Scientist: The target is an HTH cro/C1-type domain-containing protein from the Terrabacteria group: MKTIRELRLEQEWTQFELALKVGVHPQAVYLWESGRRMPLVPQIRKLGQVFGLCSDEIALVEPTPSRQRVTRRAGRDRSPVDAPHDRQSGDSGDAEM

The starting antibody Fv, numbered sequentially along each chain, is: VH: DVQLQESGPSLVKPSQTLSLTCSVTGDSITSKRWSWIRKFPGNRLEYMGYVDISGGTVYNPSLKSRISITRDTSKNQYYLDLNSVTTEDTATYYCANFMGAYWGQGTLVTVSA VL: DIVLTQSPATLSVTPGNSVSLSCRASQSIYNSLHWYQQKSHESPRLLIKYAELRESGIPSRFSGSGSGTDFTLSINSVETEDFGMYFCQQLAGSHFTFGGGTKLEIK

Folding the sequences together gives this model.
């Protein structure tokens, strides 16, 4: 089972490119990969489609113990928290790549 | 083991087209994205652009009117064409993969009358 | 364009001492920053990916940190083969850019 970061790096995608494929801001991808946010259920489902995997085949990075979400809950009903920080809109041009 | 090697002229006259070849061994040219980067006198690096897995291209906006990056999958090579060069285009030219893990040795191109 | 400002421009160090090199971005690039080393007459060598991931074959004395706009390359116990130029590169924008470089030289 591989993490989002491992799967993205295997594709040689930038965080912006993955964000565009999933329909999120690049900051969300950064926060998922760092374990500061869990993807929401629709986002986990989209990640599965993007990587050609079942959503439970994606290893999610667990947050620190004080912020840890239940991993069964993250895949549970697929309701992880989205990232609050945003990358500025000027990167939209990179998304086409 | 992936290896890249630049080839082409070392001297180009102003107003001509600078044309370089990057030969790739150890991987298929269609499995990765491939870049051109140049280093000016004074150690300034400039990202010129890349060709993607599908053959599409992305160029540095400052070069977009003069640059063309193409590939020939049968030769496992990709190319840089830079039109209408001036002495300010004098630089060492590198080919590299998109993520920067593999680089050619570089080739100095001098633009001089 | 996202501007990367590297400081200092030149850093003199005695082998065995540790150093930190700075790269600052004009806007947030999250962790989309690579570090390269370039010695005289050599091609750039990728050291660190995405602010903190050491490339295969890079000695553990090299480490990277930072996110957002402020990034650091650290070299623990500098060795004589470490002298040369160091560049940061951002991969977050529509067009990729490099910093102006830091020259690491023997004191």
């Amino acid at each position: 089972m591989k993490t989002i970061r491992e799967l993205r790096l295997e594709q040689e995608w930038t965080q912006f490119e993955l964000a565009l494929k999933v329909g999120v801001h690049p900051q969300a991808v950064y926060l998922w990969e760092s374990g500061r946010r869990m993807p929401l259920v629709p986002q986990i489902r989209k990640l599965g489609q993007v990587f050609g995997l079942c959503s439970d085949e994606i290893a999610l990075v667990e947050p620190t113990p004080s912020r840890q979400r239940v991993t069964r809950r993250a895949g549970r009903d697929r309701s992880p928290v989205d990232a609050p920080h945003d990358r500025q809109s000027g990167d939209s041009g990179d998304a086409e790549m | 083991d992936v290896q890249l090697q630049e080839s082409g002229p070392s001297l180009v006259k102003p107003s001509q087209t600078l044309s370089l070849t990057c030969s790739v061994t150890g991987d298929s040219i269609t499995s990765k994205r491939w870049s051109w980067i140049r280093k000016f006198p004074g150690n300034r690096l400039e990202y010129m652009g890349y060709v993607d897995i599908s053959g599409g291209t992305v160029y540095n906006p400052s070069l977009k009117s003069r640059i063309s990056i193409t590939r020939d999958t049968s030769k496992n090579q990709y190319y840089l064409d830079l039109n209408s060069v001036t002495t300010e285009d004098t630089a060492t030219y590198y080919c590299a993969n998109f993520m920067g893990a593999y680089w050619g040795q570089g080739t100095l191109v001098t633009v001089s009358a | 364009d996202i501007v990367l400002t590297q400081s200092p421009a030149t850093l003199s160090v005695t082998p065995g001492n540790s150093v930190s090199l700075s790269c600052r971005a004009s806007q947030s690039i999250y962790n989309s920053l690579h570090w390269y080393q370039q010695k005289s007459h050599e091609s750039p060598r990728l050291l660190i990916k995405y602010a903190e991931l050491r490339e295969s074959g890079i000695p553990s004395r090299f480490s990277g940190s930072g996110s957002g706009t402020d990034f650091t390359l650290s070299i623990n116990s500098v060795e004589t083969e470490d002298f040369g130029m160091y560049f940061c590169q951002q991969l977050a924008g529509s067009h990729f850019t490099f910093g102006g470089g830091t020259k690491l030289e023997i004191k």

Colleague: All structures here, and every verdict on binding, are computed rather than measured.

Scientist: Would light S28L with light Y50K be a gain or a loss for binding?

Colleague: A predicted loss. Light Y50 hydrogen-bonds to target R8 and lies against R8 and L9, while light S28 only grazes target Q88. The variant has no reliable pose. Lysine may be unwelcome beside arginine, but either edit could be responsible.

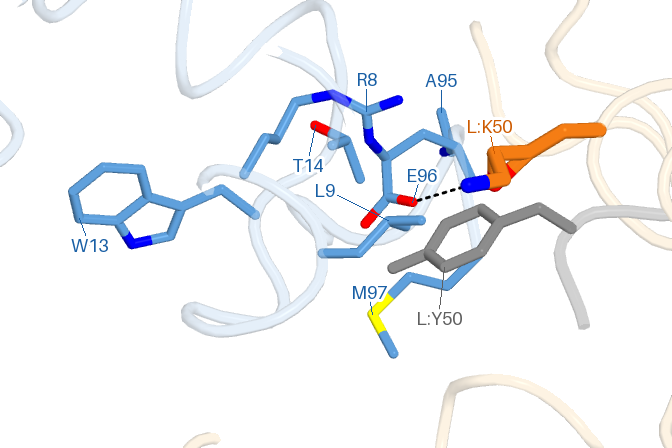
Light Y50K near target R8 and L9, with the old side chain gray, the new one orange and target residues blue. Only one of the repeated predictions is pictured each time, with dashes for its possible hydrogen bonds; only those that persist from model to model count as bonds in the text.

Scientist: Tighter or looser binding after light Y30W?

Colleague: Much tighter in the prediction, so this becomes the parent. The tyrosine rests on target P26, Q27 and Y30. Tryptophan keeps those contacts, reaches target H25 and hydrogen-bonds to Q15, although light S32 loses its own Q15 bond as the pose shifts. The larger ring probably covers this patch better.

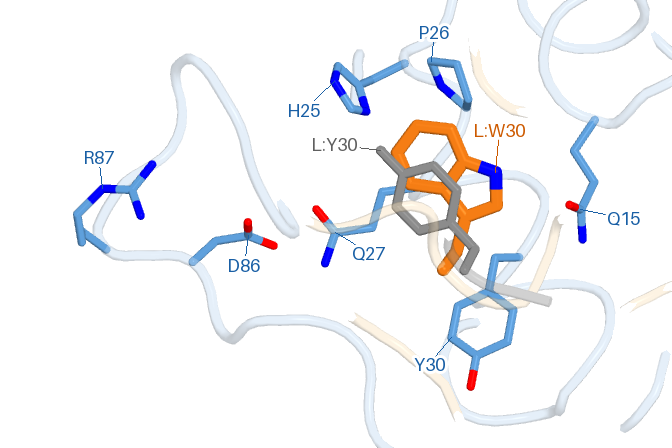
Light Y30W with target Q15, H25, P26, Q27 and Y30.

Scientist: Does heavy V58T with heavy F98Y compromise binding relative to the parent?

Colleague: No, it's a predicted improvement, and both edits carry forward. Heavy F98 touches target T14, whereas tyrosine lies against target E17 and hydrogen-bonds to it. In the adjusted pose, the bond to target Q15 passes from light W30 back to light S32, and light Y50 also meets Q15. Heavy position 58 makes no lasting contact either way, so the new hydroxyl is the likelier cause, though it isn't isolated.

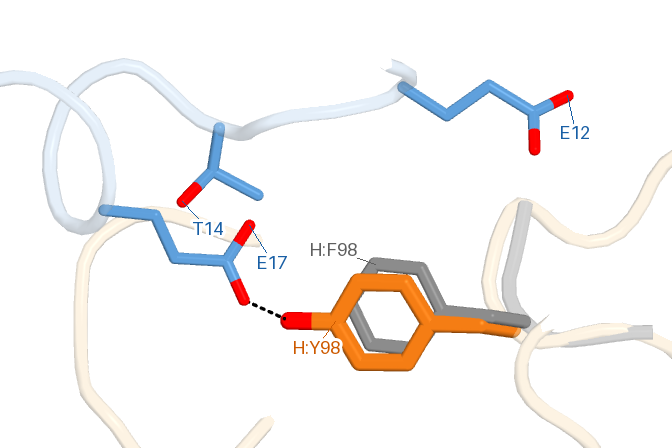
Heavy F98Y near target E12, T14 and E17, with the old binder laid onto the new pose.

Scientist: After heavy Y50L and light F96Y, does the binder attach better?

Colleague: No, it's predicted to attach far less well. In the parent, heavy Y50 brushes target E17 and light F96 sits against target T14. The variant can't be placed with confidence, so the contacts don't reveal which edit hurts.

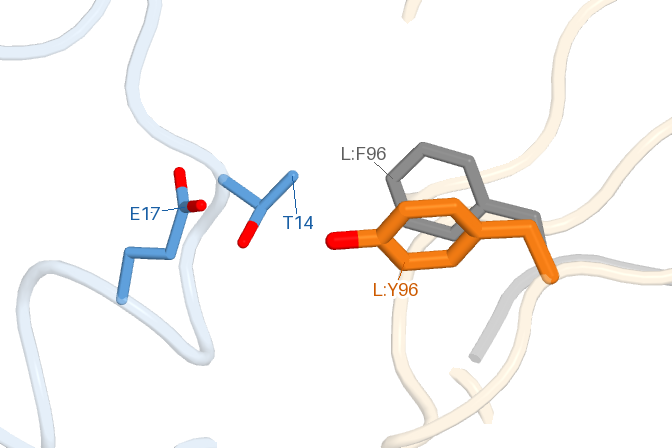
Light F96Y near target T14 and E17, overlaid on the parent's pose.

Scientist: How would you rate light S28P with light S32G?

Colleague: Most likely very harmful, and no dependable pose emerges. Light S28 has no stable contact, but light S32 hydrogen-bonds to target Q15. Glycine removes that serine's hydroxyl, and either edit might reshape the loop.

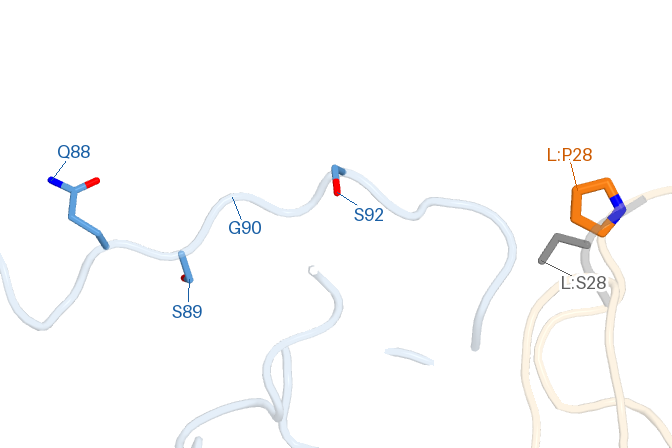
Light S28P near target Q88, S89 and G90.

Scientist: Is heavy Y98E a gain or a loss?

Colleague: A large computed loss. It removes the tyrosine that touches and hydrogen-bonds to target E17, leaving the pose uncertain. A carboxylate is plausibly repelled by target E12 and E17.

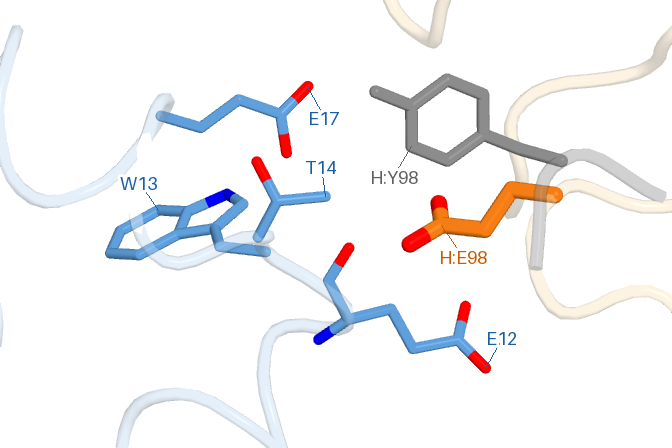
Heavy Y98E near target E12 and E17, overlaid on the parent's pose.

Scientist: Tighter or looser with light E52T and light L53E?

Colleague: Far looser, as modelled. Light E52 forms a salt bridge with target R5, while threonine makes no steady contact. Light L53 only skims target R5 and L9, and glutamate there takes over the bridge. However, the pose moves and light W30 loses its packing against target Q15. This suggests that the acid's placement matters.

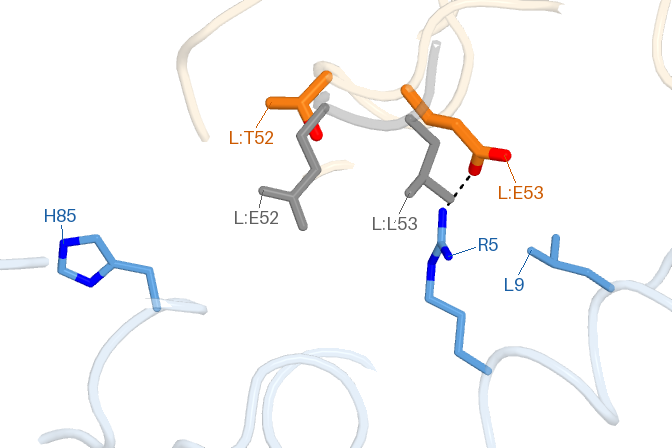
Light E52T and L53E with target R5, L9 and H85.

Scientist: Does heavy M99K with light S32Y compromise binding?

Colleague: Yes, severely, by prediction. The parent has heavy M99 against target E12 and light S32 bonded to target Q15. Lysine might seem suited to a glutamate, while tyrosine may crowd the serine's site, but the pose is unresolved and their effects can't be separated.

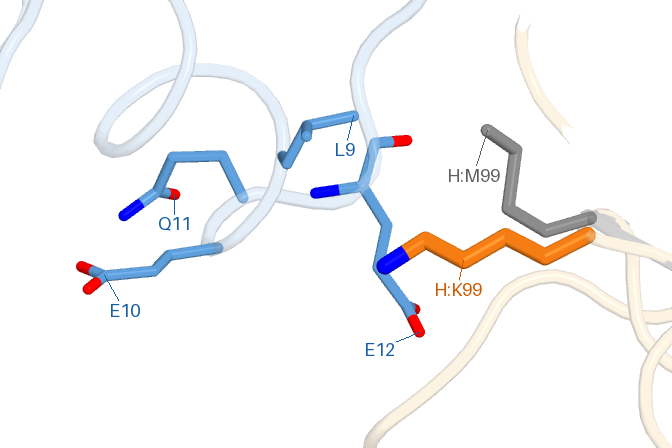
Heavy M99K near target L9 through E12, overlaid on the parent's pose.

Scientist: Does the binder attach better after light Y50F and light G93N?

Colleague: Yes, it's expected to, and this is the new parent. Light F50 gives up the hydrogen bond to target R8, but keeps contact with R8, L9 and Q15 and adds T14 as the pose shifts. Light position 93 just grazes target F16 before and after. The ring seems to matter more than its hydroxyl, though neither edit earns sole credit.

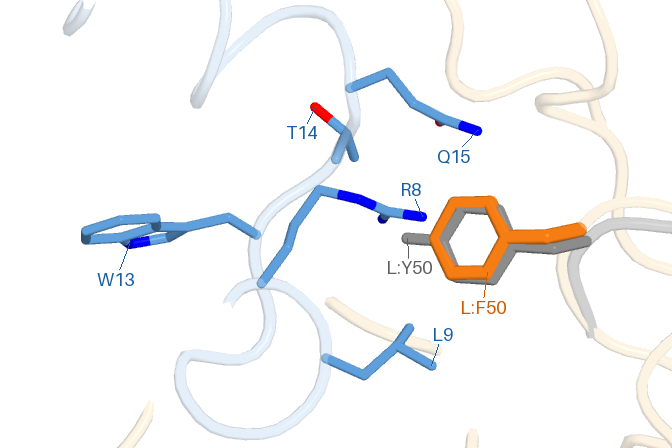
Light Y50F with target R8, L9, T14 and Q15.

Scientist: Rate heavy Y98H together with light F50K.

Colleague: Very harmful to predicted binding, with no trustworthy pose. Histidine may fall short of the tyrosine's bond to target E17, and lysine replaces a well-packed ring with a positive charge near target R8. Both trials with that lysine fare poorly, but each includes another edit.

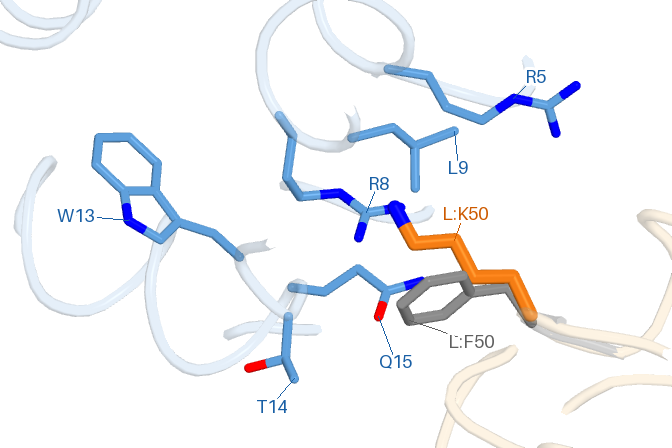
Light F50K near target R8, L9, T14 and Q15, overlaid on the parent's pose.

Scientist: Would heavy Y98R be a gain or a loss?

Colleague: Neither, by prediction, so the parent keeps tyrosine. Arginine replaces the tyrosine's contacts at target E17 with a salt bridge and hydrogen-bonds to the E12 backbone. Heavy R33 loses those same two interactions and bonds to the backbone of target Q11 instead, while light F50 loses target T14. The gains and losses appear to cancel.

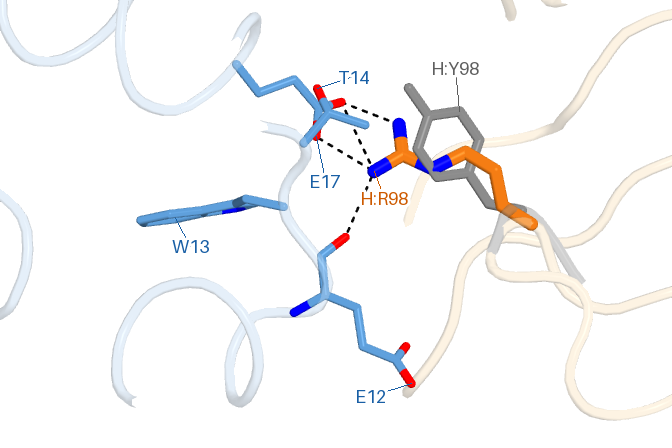
Heavy Y98R with target E12, W13, T14 and E17.

Scientist: Tighter or looser after heavy Y98N plus light S32Y?

Colleague: Much looser is the prediction. These edits replace the residues that hydrogen-bond to target E17 and Q15, respectively, and no clear pose remains. Crowding at light position 32 is again possible, but unproven.

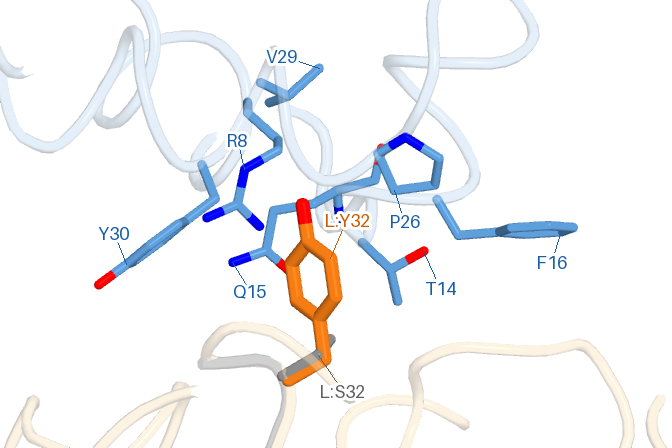
Light S32Y near target Q15, F16 and Y30, overlaid on the parent's pose.

Scientist: Does heavy Y98T compromise binding?

Colleague: Yes, computed binding drops sharply. Threonine holds no steady target contact, presumably being too short to reach target E17 as tyrosine does. The parent's salt bridge between heavy K32 and target E12 also disappears.

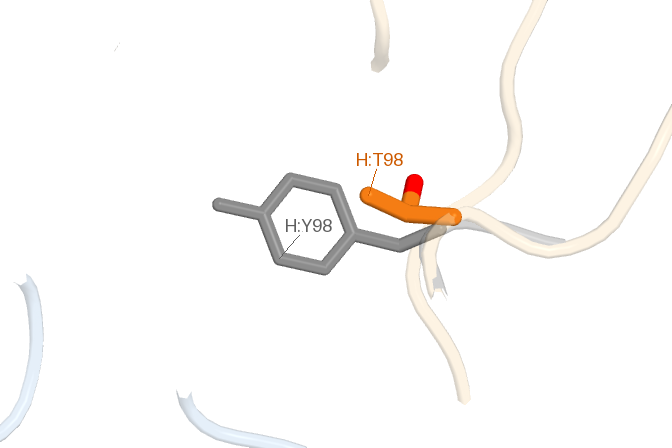
Heavy Y98T, with the old binder laid onto the new pose and no target residue near enough to draw.

Scientist: With heavy Y98N alone, does the binder attach better?

Colleague: No, far less well in the model, so this edit is damaging even without light S32Y. The pose is uncertain. Asparagine can donate a hydrogen bond, but probably lacks the reach that brings tyrosine and arginine to target E17.

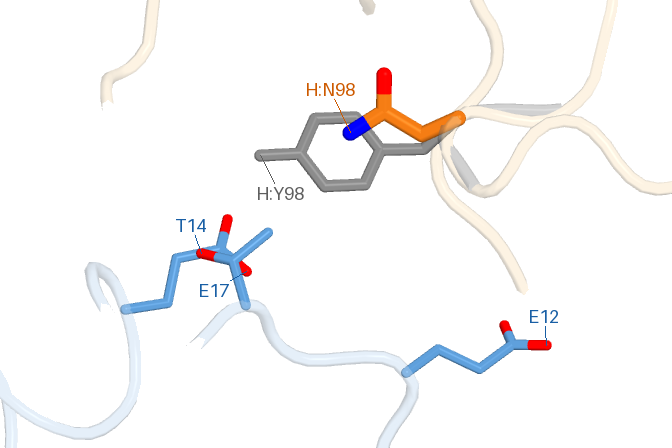
Heavy Y98N near target E12, T14 and E17, overlaid on the parent's pose.

Scientist: How do you rate heavy K32Y with light E52Q?

Colleague: Strongly harmful, most likely. The edits remove charges from two salt bridges, heavy K32 to target E12 and light E52 to target R5, and the variant has no convincing pose. Either loss could explain it.

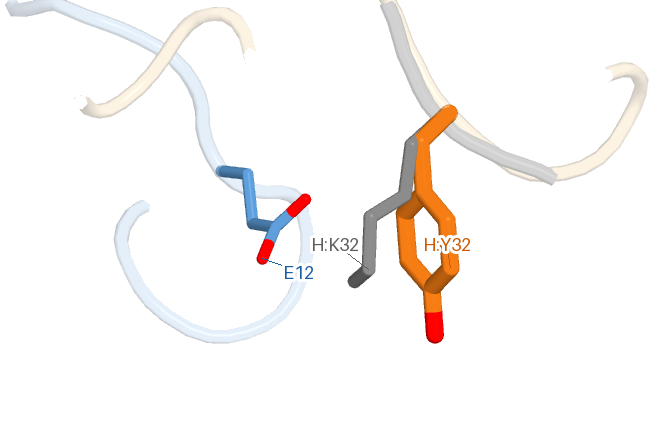
Heavy K32Y near target E12, overlaid on the parent's pose.

Scientist: Which design is best overall?

Colleague: The one carrying heavy V58T and F98Y with light Y30W, Y50F and G93N. Its interface is confidently modelled, and it's predicted to bind far better than the start: VH: DVQLQESGPSLVKPSQTLSLTCSVTGDSITSKRWSWIRKFPGNRLEYMGYVDISGGTTYNPSLKSRISITRDTSKNQYYLDLNSVTTEDTATYYCANYMGAYWGQGTLVTVSA VL: DIVLTQSPATLSVTPGNSVSLSCRASQSIWNSLHWYQQKSHESPRLLIKFAELRESGIPSRFSGSGSGTDFTLSINSVETEDFGMYFCQQLANSHFTFGGGTKLEIK

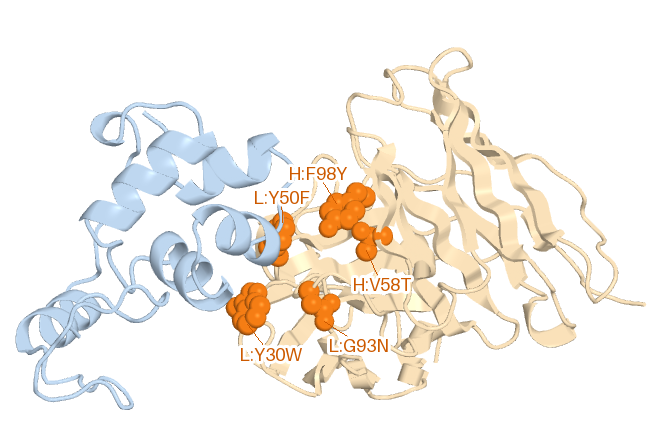
The final complex, with the target pale blue, the binder pale orange and side chains that differ from the start as orange spheres.

Scientist: What does this target want from a binder?

Colleague: The predictions favor a broad aromatic ring at light position 30, covering target Q15, H25 to Q27 and Y30, and another ring at light 50, against target R8, L9, T14 and Q15. Small polar light N31 and S32 supply hydrogen bonds to target Q15.

At heavy 98, they favor a long hydrogen-bond donor that reaches target E17, either tyrosine or arginine. Charges pair up elsewhere: heavy K32 with target E12, heavy R33 with target E17, and light E52 with target R5. Heavy M99 and light L91 add packing against target E12 and T14, respectively.

They disfavor short or acidic side chains at heavy 98. Less certainly, because the edits come in pairs, they argue against lysine at light 50, glycine or tyrosine at light 32, and removing or relocating the charges at heavy 32 and light 52.